A tryptophan in a loop is the most distinctive feature of this site on the DUF2846 domain-containing protein from Nitrosospira multiformis. The starting design, an 88-residue minibinder, surrounded it with side chains from its β-strands. All structures here were predicted, and all effects on binding were estimated by scoring their interfaces, not measured.

Target sequence: MNLVFNRYAIAYLVALALSGCASFEPVKVYDGRIKNGKEVATIVGQKYRKAWNNPVGVFVSRVDGKTLDNVWIGFPYVIQVDPGTHDLEIGGFYGNLYHRTLPKIRVLVEAGKVYQIDSQLRRVPDGGTAAYYSLRYFGKWEEYENFLSKHPEYERGTPLP

Starting binder sequence: MKLTKEERKKRLVEMAEEYLKEKGYTLENIKNADLDTYKDEVDGELKEVTSLVILIDPKGKDSDDSDIVKMAYFAITEDGEAKINSND

This is the structural model for those sequences.
Amino acid sequence: MNLVFNRYAIAYLVALALSGCASFEPVKVYDGRIKNGKEVATIVGQKYRKAWNNPVGVFVSRVDGKTLDNVWIGFPYVIQVDPGTHDLEIGGFYGNLYHRTLPKIRVLVEAGKVYQIDSQLRRVPDGGTAAYYSLRYFGKWEEYENFLSKHPEYERGTPLP
Amino acid sequence: MKLTKEERKKRLVEMAEEYLKEKGYTLENIKNADLDTYKDEVDGELKEVTSLVILIDPKGKDSDDSDIVKMAYFAITEDGEAKINSND
Repeated sequence: MNLVFNRYAIAYLVALALSGCASFEPVKVYDGRIKNGKEVATIVGQKYRKAWNNPVGVFVSRVDGKTLDNVWIGFPYVIQVDPGTHDLEIGGFYGNLYHRTLPKIRVLVEAGKVYQIDSQLRRVPDGGTAAYYSLRYFGKWEEYENFLSKHPEYERGTPLP
Repeated sequence: MKLTKEERKKRLVEMAEEYLKEKGYTLENIKNADLDTYKDEVDGELKEVTSLVILIDPKGKDSDDSDIVKMAYFAITEDGEAKINSND
């Protein structure tokens, strides 16, 4: 076990180091042909790049019961779904705080629109911390693409203003 | 002398390998991992940081349990300062 683990663990982690280029494409959560961003809704999580002291990651972990985070290198910080109503289960971590039970939200999203996942962390009476999520409309797909082209520090998945 | 991005990645892989071995995890337990390099403020000084976040499912990466059970965070600056945070 240890010999086999060491041999393949290094190769796996090196492959992760080389996978950074794929992080620029949204995760496509629909069947059929690849659709234009004008035909689908785009949902942006929170990939917080300035995270030395307090790393933050918020992403859609499931859509309508379909798990997303076990099929990709990286996390599904940007996803695209067909327009309409979807049940989203949100995965996330805040420093060393994390969700033990995925919060669920039901959302109505529209074609060609880009939404930001917003979060609020609140202390609860028993001393724990709860996270509350909602979608905030950012703009049309074209505005999102233009924003990213003008702000290279805002990689796909970085929280939108 | 500053560490290069590649030297930082190599050290992070070594740190993660030691953590996984110490906790008894294998590649079958890794659901996701994310590696990134960015500039951040470290002790009042802007430095380049490389970090690795690993999502671990003790039951295995293909488990349908919906909870994120384990998470480990590893980071190293261009000056060699390093961190490990985990929920283990």

Besides covering that tryptophan, target Trp52, the binder paired its first strand with the backbone of target Gly74 and laid its second against target Phe75 and Phe93. Each trial made replacements in the binder that was then the running best, beginning with this one.

## Trial 1: Positions 42 and 83

Val42Tyr and Lys83Asp changed residues that rested on target Trp52. Lys83 also hydrogen-bonded to the tryptophan's backbone and to target Asn53. The pair scored below the starting design. No reliable complex was predicted, so the cause is uncertain: tyrosine may have crowded the indole ring, or the short aspartate may have missed lysine's partners.

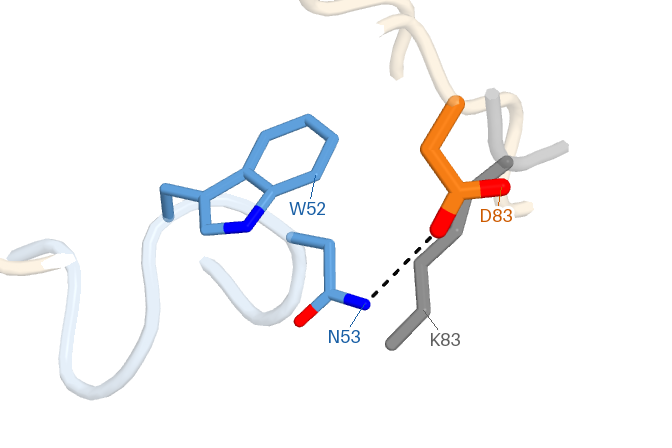
Lys83Asp near target Trp52 and Asn53, with the old side chain gray, the new one orange and target residues blue. Each close-up shows one of several predicted models, with close polar atoms joined by dashes; the description keeps to bonds found in a majority of the models.

## Trial 2: The first strand

Asp34Ile replaced a residue lying against target Gly74 and Phe75, while Glu41Phe replaced one that grazed target Trp52 and Asn53. The combination was computed to be unfavorable, and the binder's placement became uncertain. Nearby aromatic rings were apparently not reason enough to make both acidic positions hydrophobic.

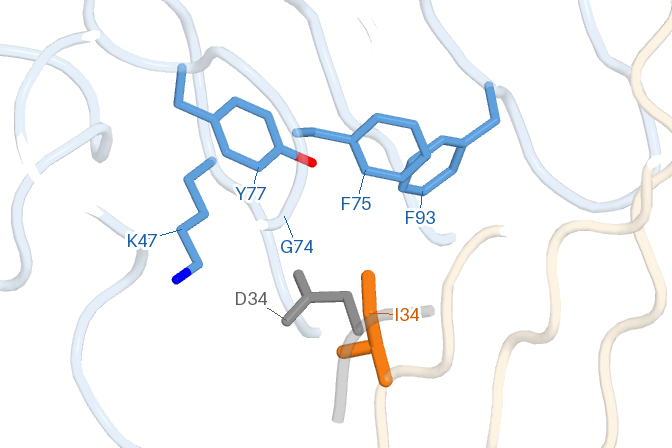
Asp34Ile among target Lys47, Gly74, Phe75 and Tyr77.

## Trial 3: Loop positions

Asp65Tyr was paired with Asn87Ser. Asp65 only brushed target Arg62, whereas Asn87 leaned on target Tyr98 and hydrogen-bonded to it. The score was essentially unchanged, and neither replacement was kept. Tyr65 remained marginal, Ser87 held the packing without the hydrogen bond, and binder Tyr38 left target Arg49. That bond probably contributed little.

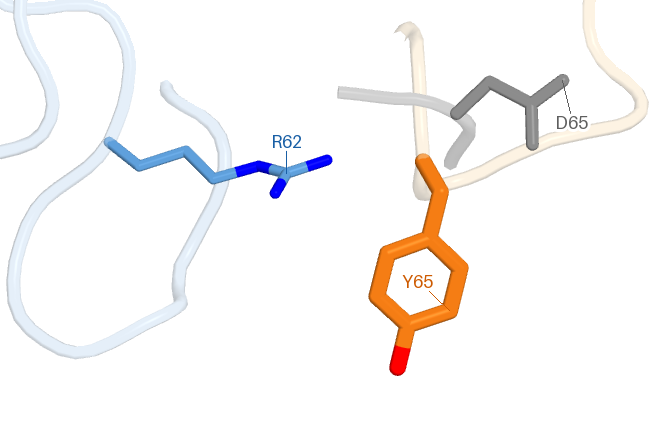
Asp65Tyr beside target Arg62.

## Trial 4: The first helix

Val13Ile and Glu17Leu both faced target Ile10, which Val13 scarcely reached and Glu17 lay against. This variant scored level with the running best and was set aside. Both new side chains met target Leu13, and Leu17 still touched Ile10. Binder Leu35 gained target Leu16, but binder Tyr38 lost target Lys50, so gains and losses may have cancelled.

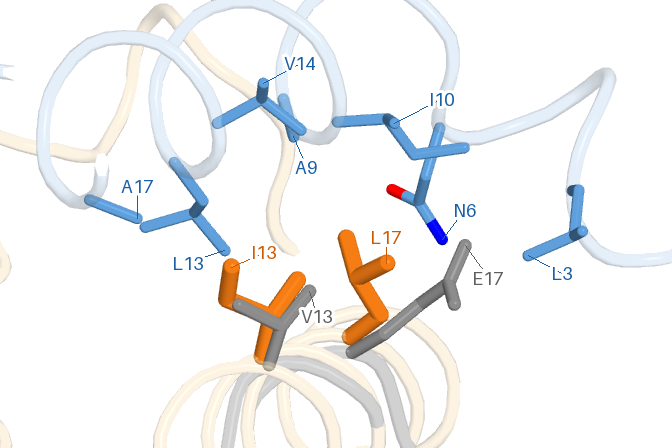
Glu17Leu and Val13Ile facing target Ala9, Ile10 and Leu13.

## Trial 5: Positions 17 and 54

Glu17Leu, next to target Ile10, returned with Ile54Pro, at a second-strand position lacking any consistent target contact. The result was inferior by the score, with no dependable binding arrangement. Proline is the likelier cause, since Leu17 had been tolerated in trial 4. It has no backbone NH to donate and commonly disrupts β-sheets.

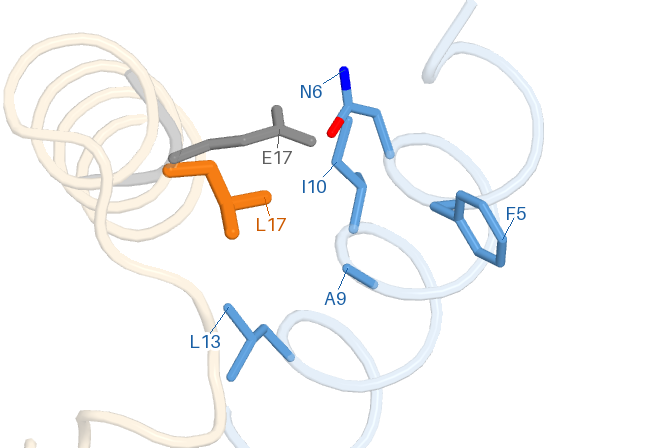
Glu17Leu near target Ala9, Ile10 and Leu13.

## Trial 6: Strands and a loop

Ala33Val, Asp65Leu, Val69Phe and Met71Arg came together. Ala33 made the backbone pairing with target Gly74, Met71 touched target Asn96, and Asp65 and Val69 skimmed target Arg62 and Tyr98, respectively. The set scored below the running best and could not be placed confidently. Extra bulk at the strand pairing or a charge at position 71 could have been responsible.

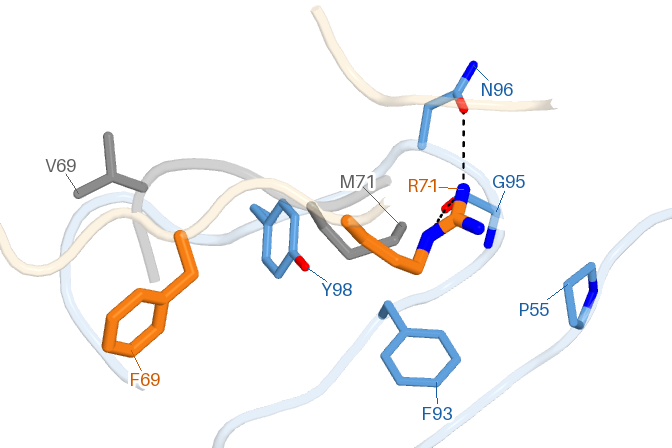
Met71Arg and Val69Phe near target Phe93, Asn96 and Tyr98.

## Trial 7: Across the sheet

The replacements were Asp36Glu, Val42Leu, Ala75Leu and Asn87Val. Asp36 formed a salt bridge with target Lys47, Val42 and Ala75 flanked target Trp52, and Asn87 hydrogen-bonded to target Tyr98. Together they were computed to be unfavorable. The model gave no trustworthy contacts, although the larger leucines may have left too little room for the tryptophan.

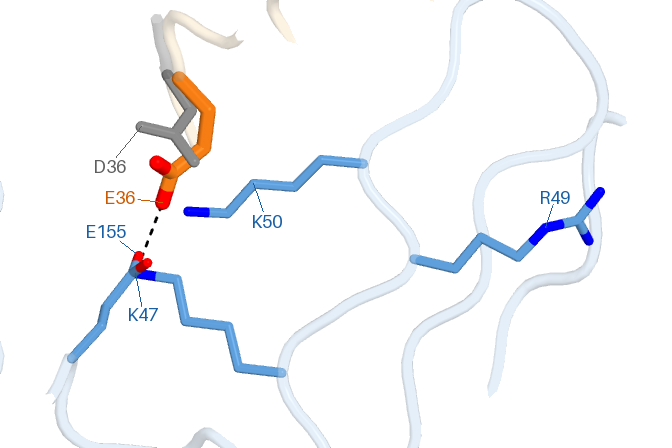
Asp36Glu among target Lys47, Arg49 and Glu155.

## Trial 8: Positions 17, 53 and 68

Glu17Leu was now joined by Val53Ile and Ile68Lys. Glu17 met target Ile10, Val53 sat on target Phe75 and Phe93, and Ile68 hardly reached target Arg100. This design scored above the starting one and became the running best.

Leu17 spread across target Ala9, Ile10 and Leu13, a nonpolar patch that suits leucine more than a carboxylate. Ile53 kept both phenylalanines, Lys68 found no lasting partner, and binder Tyr38 gained target Ala51. Because Leu17 had brought no gain in earlier combinations, fuller packing at 53 or a more polar loop may have contributed.

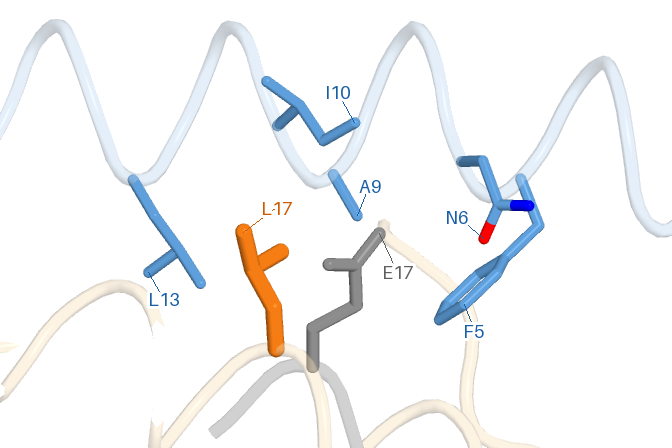
Glu17Leu with target Phe5, Ala9, Ile10 and Leu13.

## Trial 9: Position 34 and the loops

Asp34Tyr, against target Gly74 and Phe75, accompanied Tyr25Phe, Lys61Glu and Asp67Gln, whose original residues lightly touched target Phe5, Asn70 and Arg100, respectively. The variant scored far below the running best, without a credible pose. As in trial 2, removing the acid at 34 coincided with a decline, though neither trial isolated it.

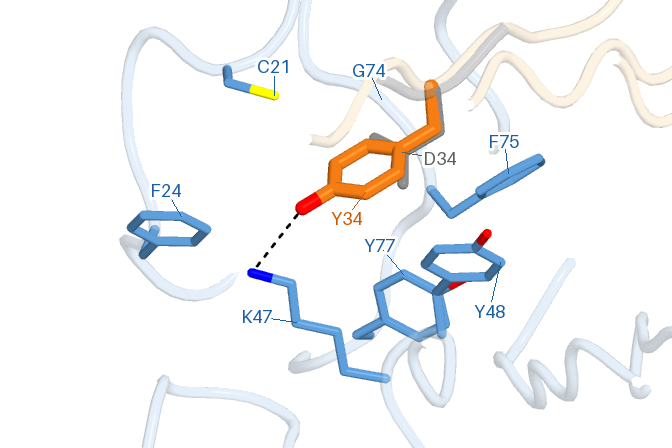
Asp34Tyr near target Lys47, Gly74, Phe75 and Tyr77.

## Trial 10: Positions 35 and 77

Leu35Val shortened a side chain resting on target Ala17, and Thr77Phe enlarged one on target Trp52. The pair was superior by the score and was carried forward.

Val35 made no regular contact, while Phe77 packed against the tryptophan. Binder Tyr38 traded target Ala51 for Trp52, which binder Val42 and Val49 no longer touched. Binder Asp34 gained salt bridges to target Lys47 and Arg49. Aromatic packing, better charge pairing or both could explain the gain.

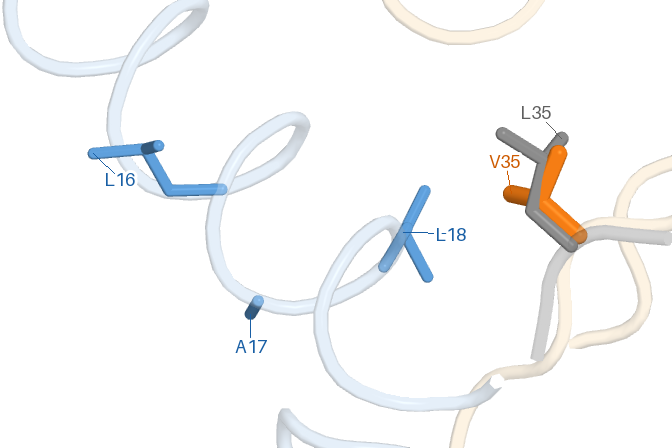
Leu35Val beside target Leu16, Ala17 and Leu18.

## Trial 11: Positions 38 and 83

Tyr38Gln removed a ring lying along target Arg49, Lys50 and Trp52, and Lys83Leu altered another neighbor of that tryptophan. They were computed to be strongly unfavorable, leaving the complex poorly defined. Glutamine probably could not supply the broad, flat surface that tyrosine offered, although Leu83 may share the blame.

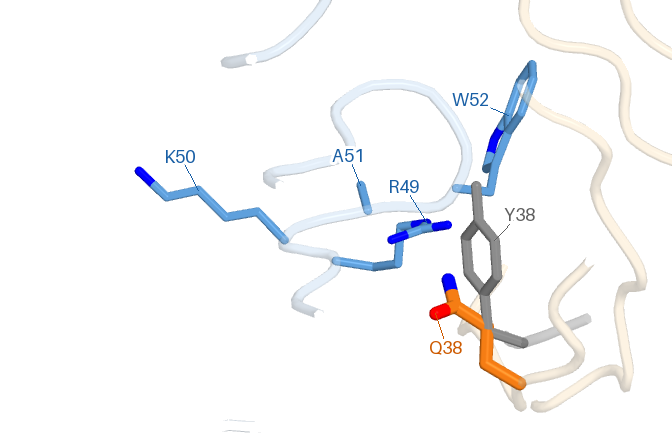
Tyr38Gln against target Arg49, Lys50 and Trp52.

## Trial 12: Helix and strands

This trial combined Lys9Val, Asp36Pro, Asp40Tyr and Tyr73Phe. Lys9 had no stable target partner, Asp36 bridged to target Lys47 and Arg49, and Asp40 hydrogen-bonded to the backbone of target Trp52. Tyr73 covered target Trp52, Asn53, Pro55, Gly95 and Asn96, bonding to the Asn53 backbone.

The design was far inferior by the score, and no convincing complex emerged. Stripping away these polar groups while putting proline in a strand plausibly harmed both interface and fold.

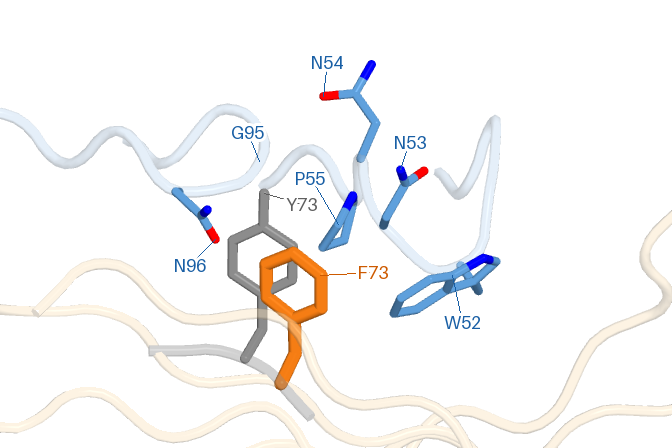
Tyr73Phe among target Trp52, Asn53, Pro55 and Asn96.

## Trial 13: Positions 31, 49 and 75

Lys31Arg, Val49Ile and Ala75Tyr were tried together. Lys31 grazed target Val71, Val49 no longer had a consistent contact, and Ala75 lay against target Trp52. The variant scored far below the running best.

Arg31 formed a salt bridge with target Asp69 but approached the like-charged target Arg62, while Ile49 and Tyr75 both met Trp52. Binder Asp34 lost its bridge to target Arg49, and binder Tyr38 lost target Lys50. The bulky Tyr75 may have shifted the tryptophan's loop at the expense of established contacts.

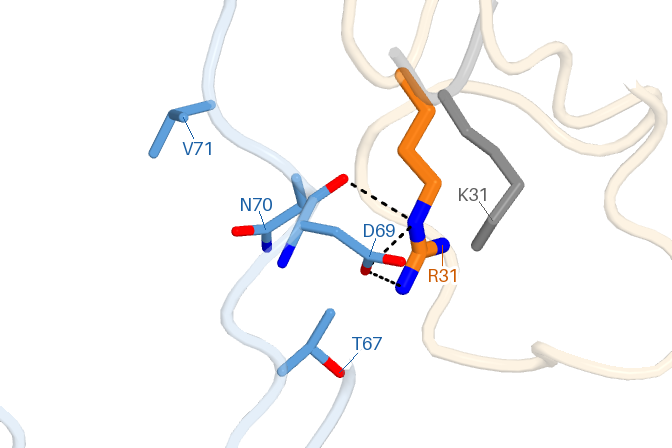
Lys31Arg near target Asp69, Asn70 and Val71.

## Trial 14: The third and fourth strands

Ala75Tyr, at target Trp52, reappeared with Met71Leu and Glu81Asp. Met71 rested on target Phe93 and Tyr98, and Glu81 had no persistent contact. The set was computed to be highly unfavorable.

Leu71 kept only Phe93, Asp81 stayed unengaged, and Tyr75 pressed on target Trp52 and Asn53. Binder Tyr38 again lost target Lys50, and binder Asn85 lost the tryptophan. The shared pattern with trial 13 suggests that tyrosine was too large for position 75.

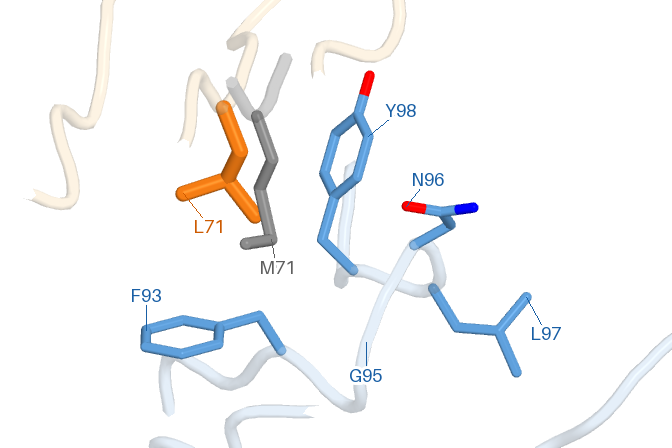
Met71Leu near target Phe93, Asn96 and Tyr98.

## Trial 15: Positions 36, 66 and 83

Asp36Glu lengthened the acid paired with target Lys47 and Arg49, Ser66Thr modified a residue bonded to the backbone of target Arg100, and Lys83Met removed a charge beside target Trp52. The result was inferior by the score.

Glu36 touched both basic residues but bridged only to Lys47. Thr66 kept its bond and added target Leu102, while Met83 stayed on the tryptophan, which binder Asn85 left. Aspartate's shorter reach may have suited the basic pair better, though Lys83 had also been replaced in the unfavorable trials 1 and 11.

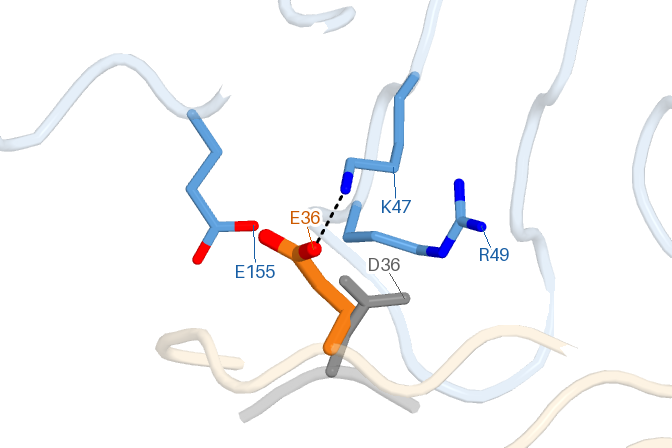
Asp36Glu beside target Lys47, Arg49 and Glu155.

## Trial 16: Positions 13, 31, 71 and 73

Val13Ile, Lys31Arg, Met71Leu and Tyr73Asn were combined. Val13 touched target Val14, Lys31 skimmed target Val71, and Met71 met target Phe93 and Tyr98. Tyr73 spanned the target loops bearing Trp52 and Asn96. The combination was computed to be favorable and became the running best.

Ile13 had no steady partner, Arg31 formed a salt bridge with target Asp69, and Leu71 lay on target Phe93 and Asn96. Asn73 hydrogen-bonded to the backbone of target Trp52, while binder Asn85 and Asn87 gained contact with target Asn96. The smaller residue at 73 may have let that loop settle closer. Arg31 and Leu71 were evidently tolerable here, strengthening the suspicion against Tyr75 in trials 13 and 14.

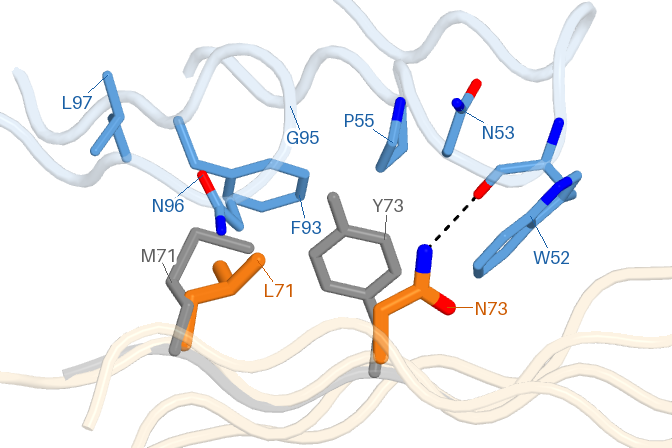
Tyr73Asn and Met71Leu among target Trp52, Phe93 and Asn96.

## Trial 17: The first strand and loops

The replacements were Ala33Tyr, Val35Thr, Asp64Gln and Asn87Ser. Ala33 paired with target Gly74, Val35 lacked a regular contact, Asp64 bridged to target Arg62, and Asn87 bonded to the backbone of target Asn96. The variant scored about even with the running best and was not adopted.

Tyr33 packed against target Leu16 and bonded to its backbone, and Gln64 exchanged the salt bridge for hydrogen bonds. Thr35 and Ser87 merely brushed target Ala17 and Asn96, respectively. The new contacts seemingly balanced those given up.

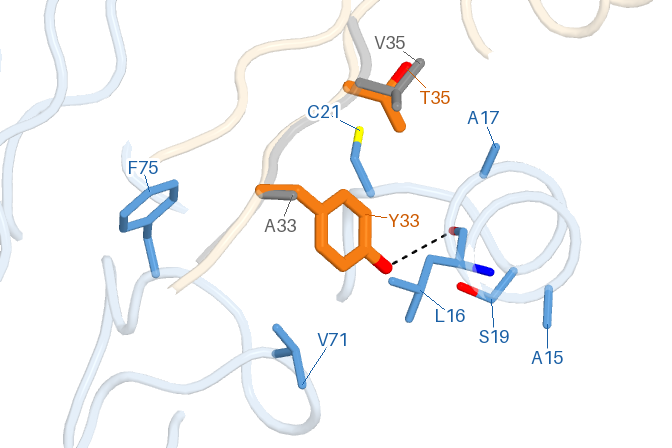
Ala33Tyr and Val35Thr near target Leu16, Ala17 and Phe75.

## The overall best

The design from trial 16 scored far above the start. It carried Val13Ile, Glu17Leu, Lys31Arg, Leu35Val, Val53Ile, Ile68Lys, Met71Leu, Tyr73Asn and Thr77Phe, and its interface was predicted with confidence.

Final binder sequence: MKLTKEERKKRLIEMALEYLKEKGYTLENIRNADVDTYKDEVDGELKEVTSLIILIDPKGKDSDDSDKVKLANFAIFEDGEAKINSND

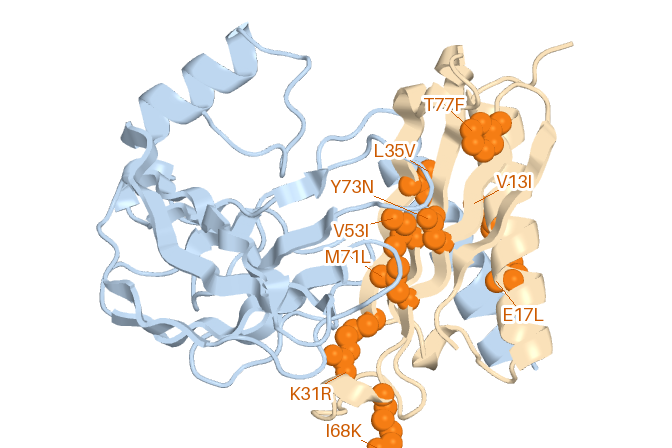
The final complex, with the target pale blue, the binder pale orange and side chains differing from the start as orange spheres.

## What this target wants

The predictions favor a fitted cradle for target Trp52: aromatic rings at binder positions 38 and 77, a small alanine at 75, lysine at 83, and short polar residues at 40 and 73 to bond with the tryptophan's backbone.

Along the binder's first strand, they favor backbone pairing between position 33 and target Gly74, aspartates at 34 and 36 facing the basic patch of target Lys47 and Arg49, and arginine at 31 opposite target Asp69. Aliphatic side chains at binder positions 53, 55 and 71 suit the aromatic surface of target Phe75, Phe93 and Tyr98, while asparagines at 85 and 87 engage target Asn96.

Designs with strand prolines, bulky residues at 75, hydrophobic residues at 34, or replacements of binder Asp36, Tyr38 or Lys83 all scored lower. Since replacements always came in groups, these are inferred risks to predicted binding, and the positions remain to be tested one at a time.